# Side-chain changes in a minibinder against a fibroblast growth factor

This site on an amniote fibroblast growth factor posed a problem of mixed chemistry. Leucines, valines and tryptophans lay among arginines and glutamates, so a binder had to cover nonpolar surface while accommodating the charges beside it. All structures and binding outcomes here were computed predictions, not experimental measurements.

Target sequence: MRRRLWLGLVWLLLAQEPDAPTALRRVRNYPHLEGDVRWRRLFSSTHFFLRVDPTGRVQGTRWRHSLESVVEIRSVRVGVVVIKAAYSGFYVAMNRRGRLYGSRVYTVDCRFQERIEENGYNTYAALRWRHHGQPMFLALDRRGAPRPGGRTQRHHLSTHFLPVLVS

Starting design, a two-helix minibinder of 80 residues: SEKEKELAEALSEYMAAKAKLEFVASLFESFLDRRDAGETGGETEEELARRDRILFHMLLKAVAKYLKKRARLEEAIAAQ

The predicted pose of the binder on its target:
């Protein structure tokens, strides 16, 4: 009951918009202002949802309603995204050695090349770092653990994620 | 110009904060709807209470950020 009152107040607040349409017309020459954020759960082909726990560890969970699996996916340019845990604020990151981790700070480790593969799943390759000239991918193995980037391949099931709408 | 750049930045941050608040509000509303309908997937009362507290905290944080970015946008509009 009390929580519904709070939600009602939030919706009322949101109905009272500033003059944003006029501001949009004034700055249309700045295209980086366009919305580019998606909220998703990333569901791996190994049947785990990508999760960042409260300590910043990247893991998998089978729990479809976990709040820790809700991520904000922001496009920073064509084909390049940043993935941020919506609850904790940790960025999903991969370092030069191929280790997945949660970062409190936005760095180059947080940028991934997002590609839609022919099977309709997405892959996420570290933008900055490679392993012997090969891309390193975001991956969850068959136990739901992160796979080291140096042991990942584009076509392997562990690197394939379906971005599902959050329910 | 510098004023136009500031307006553009303020608008971008406002739109992001607004979208985040809308998302969190919808997420919390969906949670409450499922709880009221008994469609919680076998979670215990304690687990449901924890999710309620987490979602409410997320909502309050999103409201605070939205209000801050809205105020910045209103200032940038007025400076034109």
């Amino acid at each position: 009951m009390r929580r519904r009152l709070w939600l009602g107040l939030v919706w009322l607040l949101l109905a009272q918009e500033p003059d944003a349409p006029t501001a949009l017309r004034r700055v249309r020459n700045y295209p980086h202002l366009e919305g580019d954020v998606r909220w998703r759960r990333l569901f791996s082909s190994t049947h785990f949802f990508l999760r960042v726990d409260p300590t910043g560890r990247v893991q998998g969970t089978r729990w479809r309603h976990s709040l820790e699996s809700v991520v904000e996916i922001r496009s920073v340019r064509v084909g390049v995204v940043v993935i941020k845990a919506a609850y904790s604020g940790f960025y999903v990151a991969m370092n030069r050695r191929g280790r997945l981790y949660g970062s409190r700070v936005y760095t180059v480790d947080c940028r991934f090349q997002e590609r839609i593969e022919e099977n309709g799943y997405n892959t996420y390759a570290a933008l900055r770092w490679r392993h012997h000239g090969q891309p390193m991918f975001l991956a969850l193995d068959r136990r739901g653990a992160p796979r080291p980037g140096g042991r990942t391949q584009r076509h392997h099931l562990s690197t394939h994620f379906l971005p599902v709408l959050v329910s | 110009s510098e004023k136009e750049k500031e307006l553009a930045e303020a608008l971008s941050e406002y739109m992001a904060a607004k979208a985040k608040l809308e998302f969190v509000a919808s997420l919390f509303e969906s949670f409450l709807d499922r709880r009221d309908a008994g469609e919680t997937g076998g979670e215990t009362e304690e687990e449901l209470a924890r999710r309620d507290r987490i979602l409410f905290h997320m909502l309050l944080k999103a409201v605070a950020k939205y209000l801050k970015k809205r105020a910045r946008l209103e200032e940038a509009i007025a400076a034109q």

Each mutant was built on the current lead, initially the starting design, and compared with it. Residues belong to the binder unless marked as the target's.

## 1. A25V+D33E

On helix 1, A25 rested against target W11, and D33 formed a salt bridge with target R4. As modeled, A25V+D33E appeared to leave binding about the same, and neither change was kept. V25 additionally reached target L7 and V10, whereas E33 only grazed target R4. Better packing may have offset the lost salt bridge, or neither change may have mattered much.

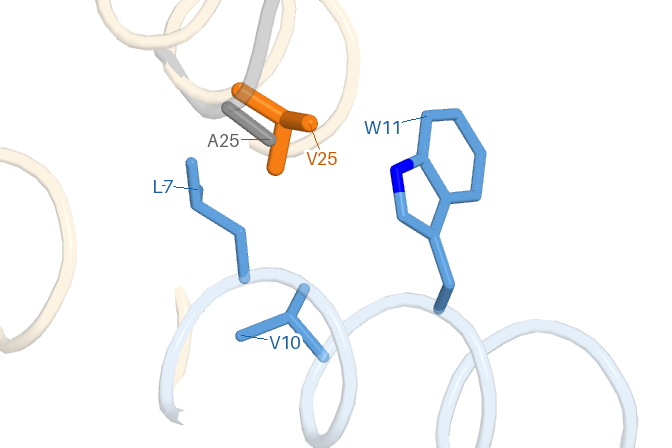
A25V beside target L7, V10 and W11, with the old side chain gray, the new one orange and target residues blue. Dashes in these pictures mark polar contacts in a single prediction; the text follows the consensus of the predictions, so the two can differ.

## 2. E47S+L73F

On helix 2, E47 had no stable contact with the target, and L73 brushed target P18. With E47S+L73F in place, the binder was predicted to bind better, and it became the current lead. S47 lightly touched target W63, while F73 lay across target P18, A20 and A23, and I77 lost contact with that alanine. The aromatic ring plausibly covered these small nonpolar residues better, but neither change was tested alone.

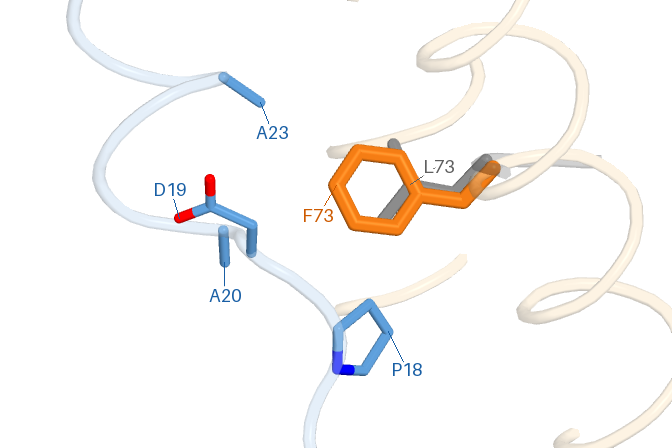
L73F with target P18, D19, A20 and A23.

## 3. L27E

L27, on helix 1, made only glancing contact with target L67, V166 and S167. Relative to the current lead, L27E sharply reduced predicted binding and was discarded. E27 sat against target V166. Placing a carboxylate against valine probably cost it hydration without supplying a countercharge.

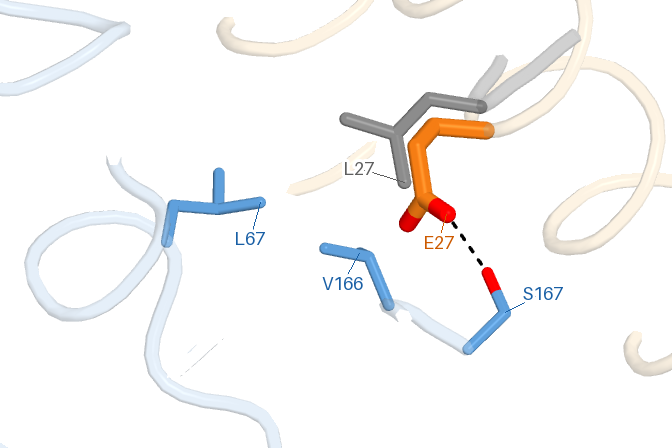
L27E with target L67, V166 and S167.

## 4. D52E+R70Q

On helix 2, D52 formed a salt bridge with target R3, while R70 hydrogen-bonded to the backbone of target Q16 and leaned on target P18. In computed binding, D52E+R70Q was inferior to the current lead and was dropped. E52 preserved the salt bridge, but Q70 had no lasting contact, and packing elsewhere on target R3 and L7 thinned. Losing the arginine's reach was a likely cause, although the longer acid at position 52 could have contributed.

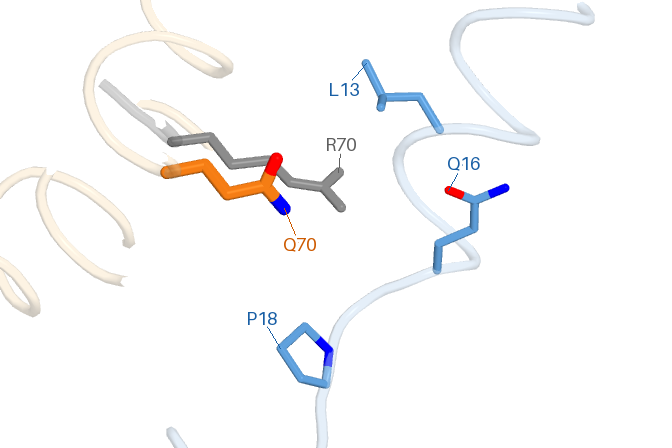
R70Q with target L13, Q16 and P18.

## 5. L59E

L59, on helix 2, nestled against L7 and V10 of the target's N-terminal helix. L59E seemed to hurt predicted binding severely and was rejected. The mutant could not be placed reliably on the target, so its contacts were unknown. Burying a charge between aliphatic side chains was presumably too costly.

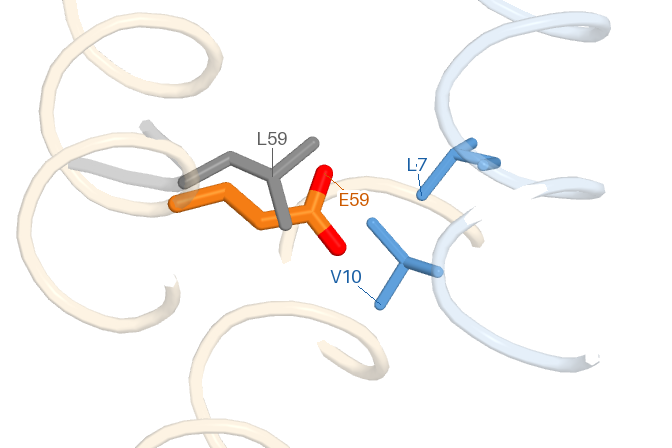
L59E laid onto the earlier design's pose, with target L7 and V10.

## 6. M58L

M58, also on helix 2, lay against target Y87. Following M58L, the binder was expected to bind far more weakly, so methionine stayed. L58 only skimmed target A86 and Y87. Both side chains are nonpolar, which suggested a problem of shape: branched leucine may not have followed the tyrosine ring as the longer, flexible methionine did.

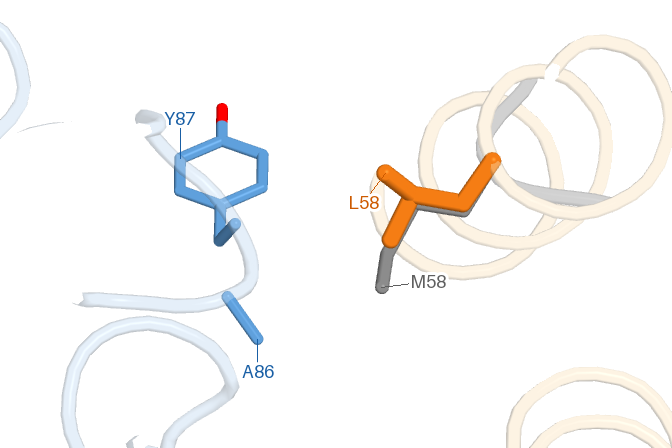
M58L with target A86 and Y87.

## 7. A19R

A19, on helix 1, touched target W39. When modeled, A19R appeared to enhance binding, and this mutant became the current lead. R19 still contacted target W39, and E9 newly met target L33. Arginine can cover more of an indole ring than alanine can, and its charge may have suited nearby target E34, although no salt bridge was seen.

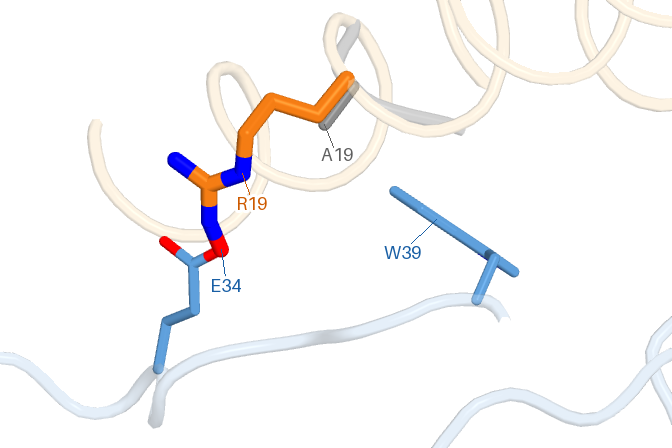
A19R with target E34 and W39.

## 8. L32Q

L32, on helix 1, lay against target R3 and R4 and made a backbone hydrogen bond to the latter. With L32Q in place, predicted binding was about the same, and the change was not adopted. Q32 retained the hydrogen bond but gave up the packing, which suggested that leucine's nonpolar contact here was dispensable.

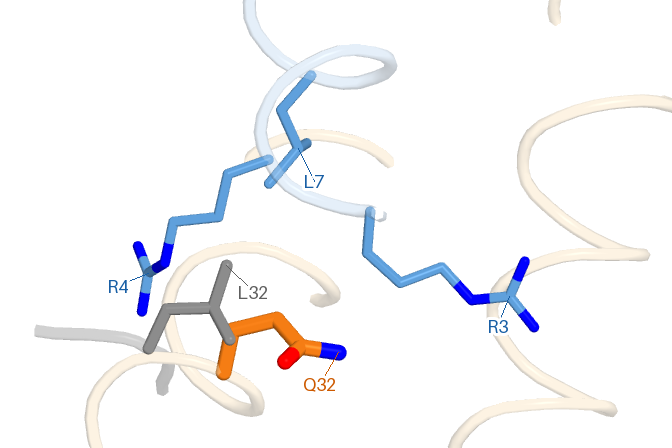
L32Q with target R3, R4 and L7.

## 9. F23K

F23, on helix 1, sat among target W39, V70 and V166. The computed effect of F23K was a large reduction in binding, and the current lead stood. K23 kept contact with the tryptophan but lost the valines. A narrow, charged side chain was probably unable to fill the nonpolar patch that the ring had spanned.

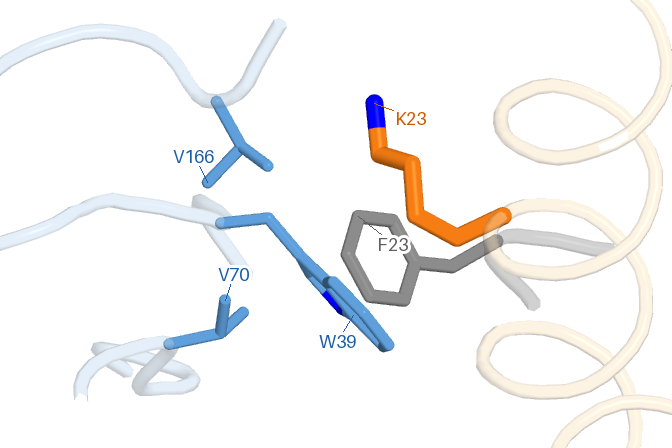
F23K with target W39, V70 and V166.

## 10. L21K

L21, on helix 1, contacted target V10 and L14. L21K left the binder on par with the current lead in predicted binding and was not carried forward. K21 only brushed target W11 and L14, while Y14 gained a hydrogen bond to target E17. The position may have been open enough for lysine to hold its charge in water.

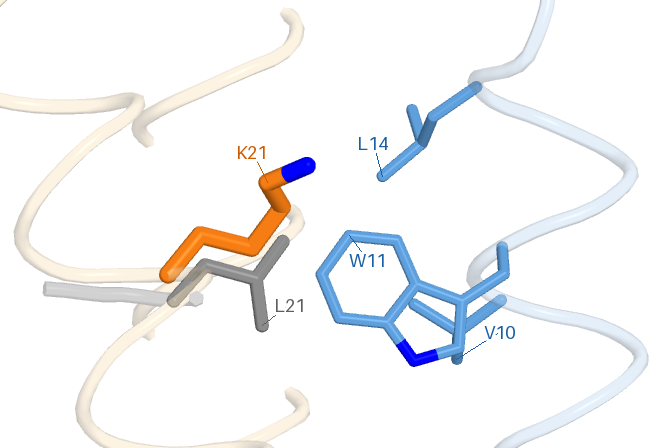
L21K with target V10, W11 and L14.

## 11. F28Y+D52Y

F28, on helix 1, rested on target R3 and L7, and D52, on helix 2, was salt-bridged to the same arginine. F28Y+D52Y seemed to hurt modeled binding and was set aside. Y28 kept its packing and added a hydrogen bond to the backbone of target R3. Y52 touched that arginine without charge pairing, and F56, L59 and L60 each lost some contact with the target's N-terminal helix. The missing salt bridge or crowding by the added bulk could have been responsible, but the changes were not separated.

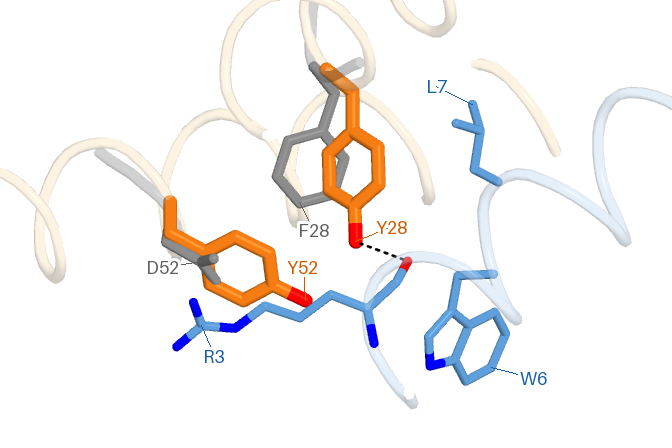
F28Y+D52Y with target R3, W6 and L7.

## 12. S1N

S1, at the binder's N-terminal tip, made a backbone hydrogen bond to target Y30. After S1N, the binder was predicted to bind about as strongly as before, and serine was retained. N1 made the same bond, consistent with an interaction that depended little on the side chain.

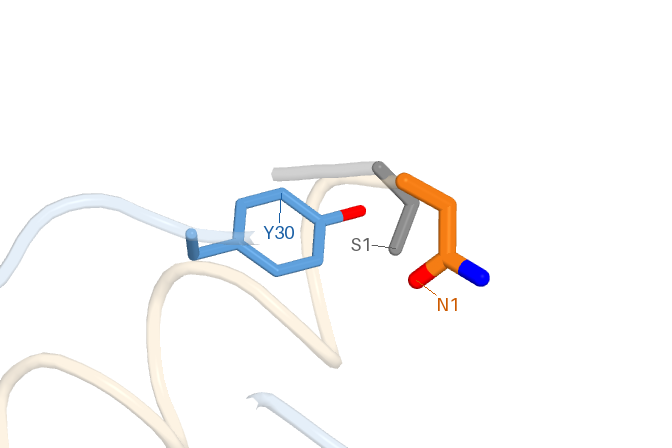
S1N with target Y30.

## 13. L32D

In the current lead, L32 still lay against target R3 and R4, with its backbone hydrogen bond to the latter. In the model, L32D appeared to impair binding greatly, and it was discarded. D32 gained a salt bridge to target R3 but lost the hydrogen bond, and F56 lost contact with target R3. Because glutamine had kept that bond and been tolerated, polarity alone was an unlikely explanation. The short acid may have drawn target R3 out of place and disturbed the surrounding contacts.

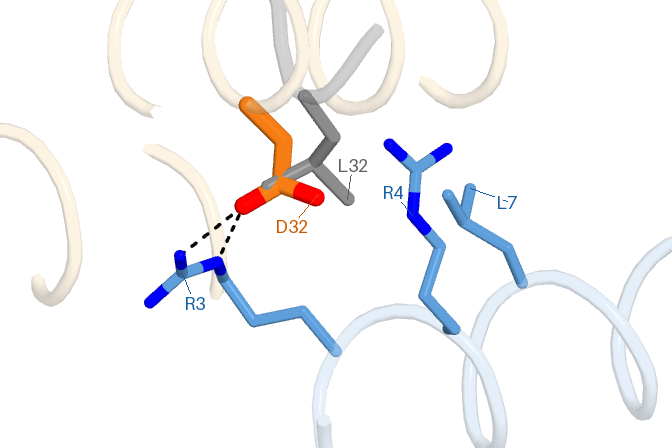
L32D with target R3, R4 and L7.

## 14. R51E

R51, on helix 2, stretched along target W63, H65 and L67. With R51E in place, the binder was computed to bind better, and it became the current lead. E51 itself merely grazed target L67, but neighboring R50 formed a salt bridge with target E68, and I77 regained contact with target A23. The benefit may therefore have been indirect, with the charge reversal helping to position R50.

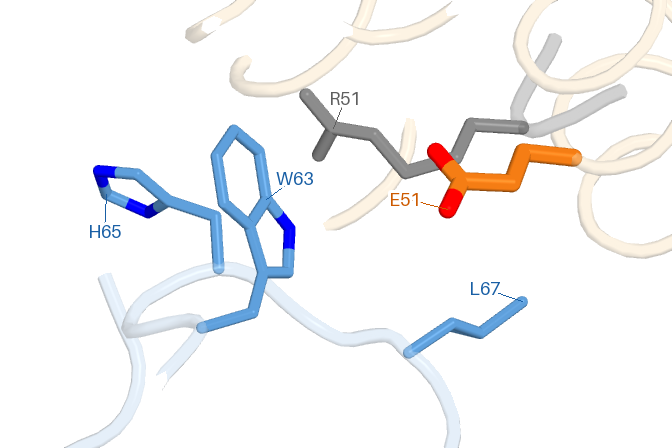
R51E with target W63, H65 and L67.

## 15. F56M

F56, on helix 2, was seated against target R3 and W6. Relative to the current lead, F56M did essentially nothing to predicted binding and was not kept. M56 held the same partners, which suggested that a sizable nonpolar side chain sufficed without an aromatic ring.

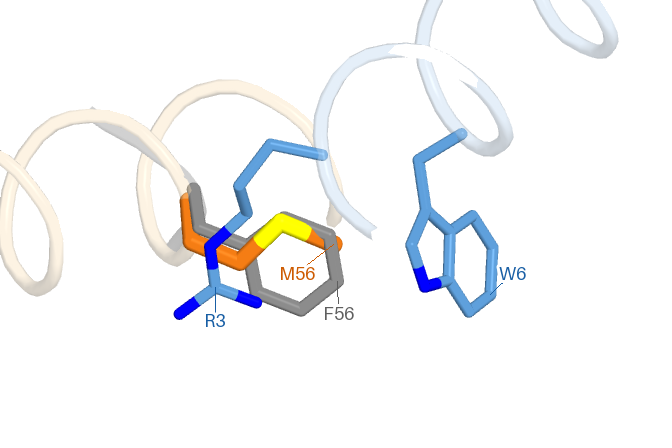
F56M with target R3 and W6.

## Final design and predicted preferences

The best design overall was mutant 14, which carried A19R+E47S+R51E+L73F and was predicted to bind far better than the starting design, with a confidently modeled interface.

Final sequence: SEKEKELAEALSEYMAAKRKLEFVASLFESFLDRRDAGETGGETEESLAREDRILFHMLLKAVAKYLKKRARFEEAIAAQ

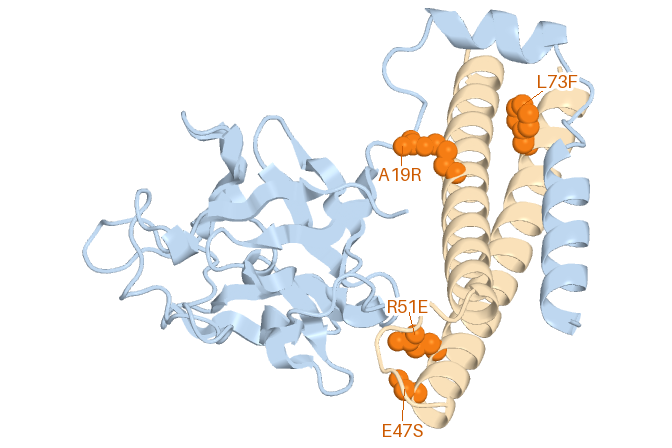
The final complex, with the target pale blue, the binder pale orange and side chains that differ from the start as orange spheres.

The predictions favored well-fitted nonpolar side chains at the most sensitive positions: F23 among target W39, V70 and V166, L27 near target V166, M58 on target Y87, and L59 on target L7 and V10. They also favored arginine at position 19 beside target W39, and glutamate at 51, with R50 paired to target E68. Phenylalanine at 73 and serine at 47 were favored as a pair. Keeping D52 on target R3 and R70 on the backbone of target Q16 looked preferable, though both were changed only in double mutants. Positions 1, 21, 32 and 56 tolerated asparagine, lysine, glutamine and methionine, respectively.

The predictions argued most strongly against placing charges on nonpolar patches at positions 23, 27 and 59, replacing methionine with leucine at 58, and putting aspartate at 32, even though it offered a new salt bridge.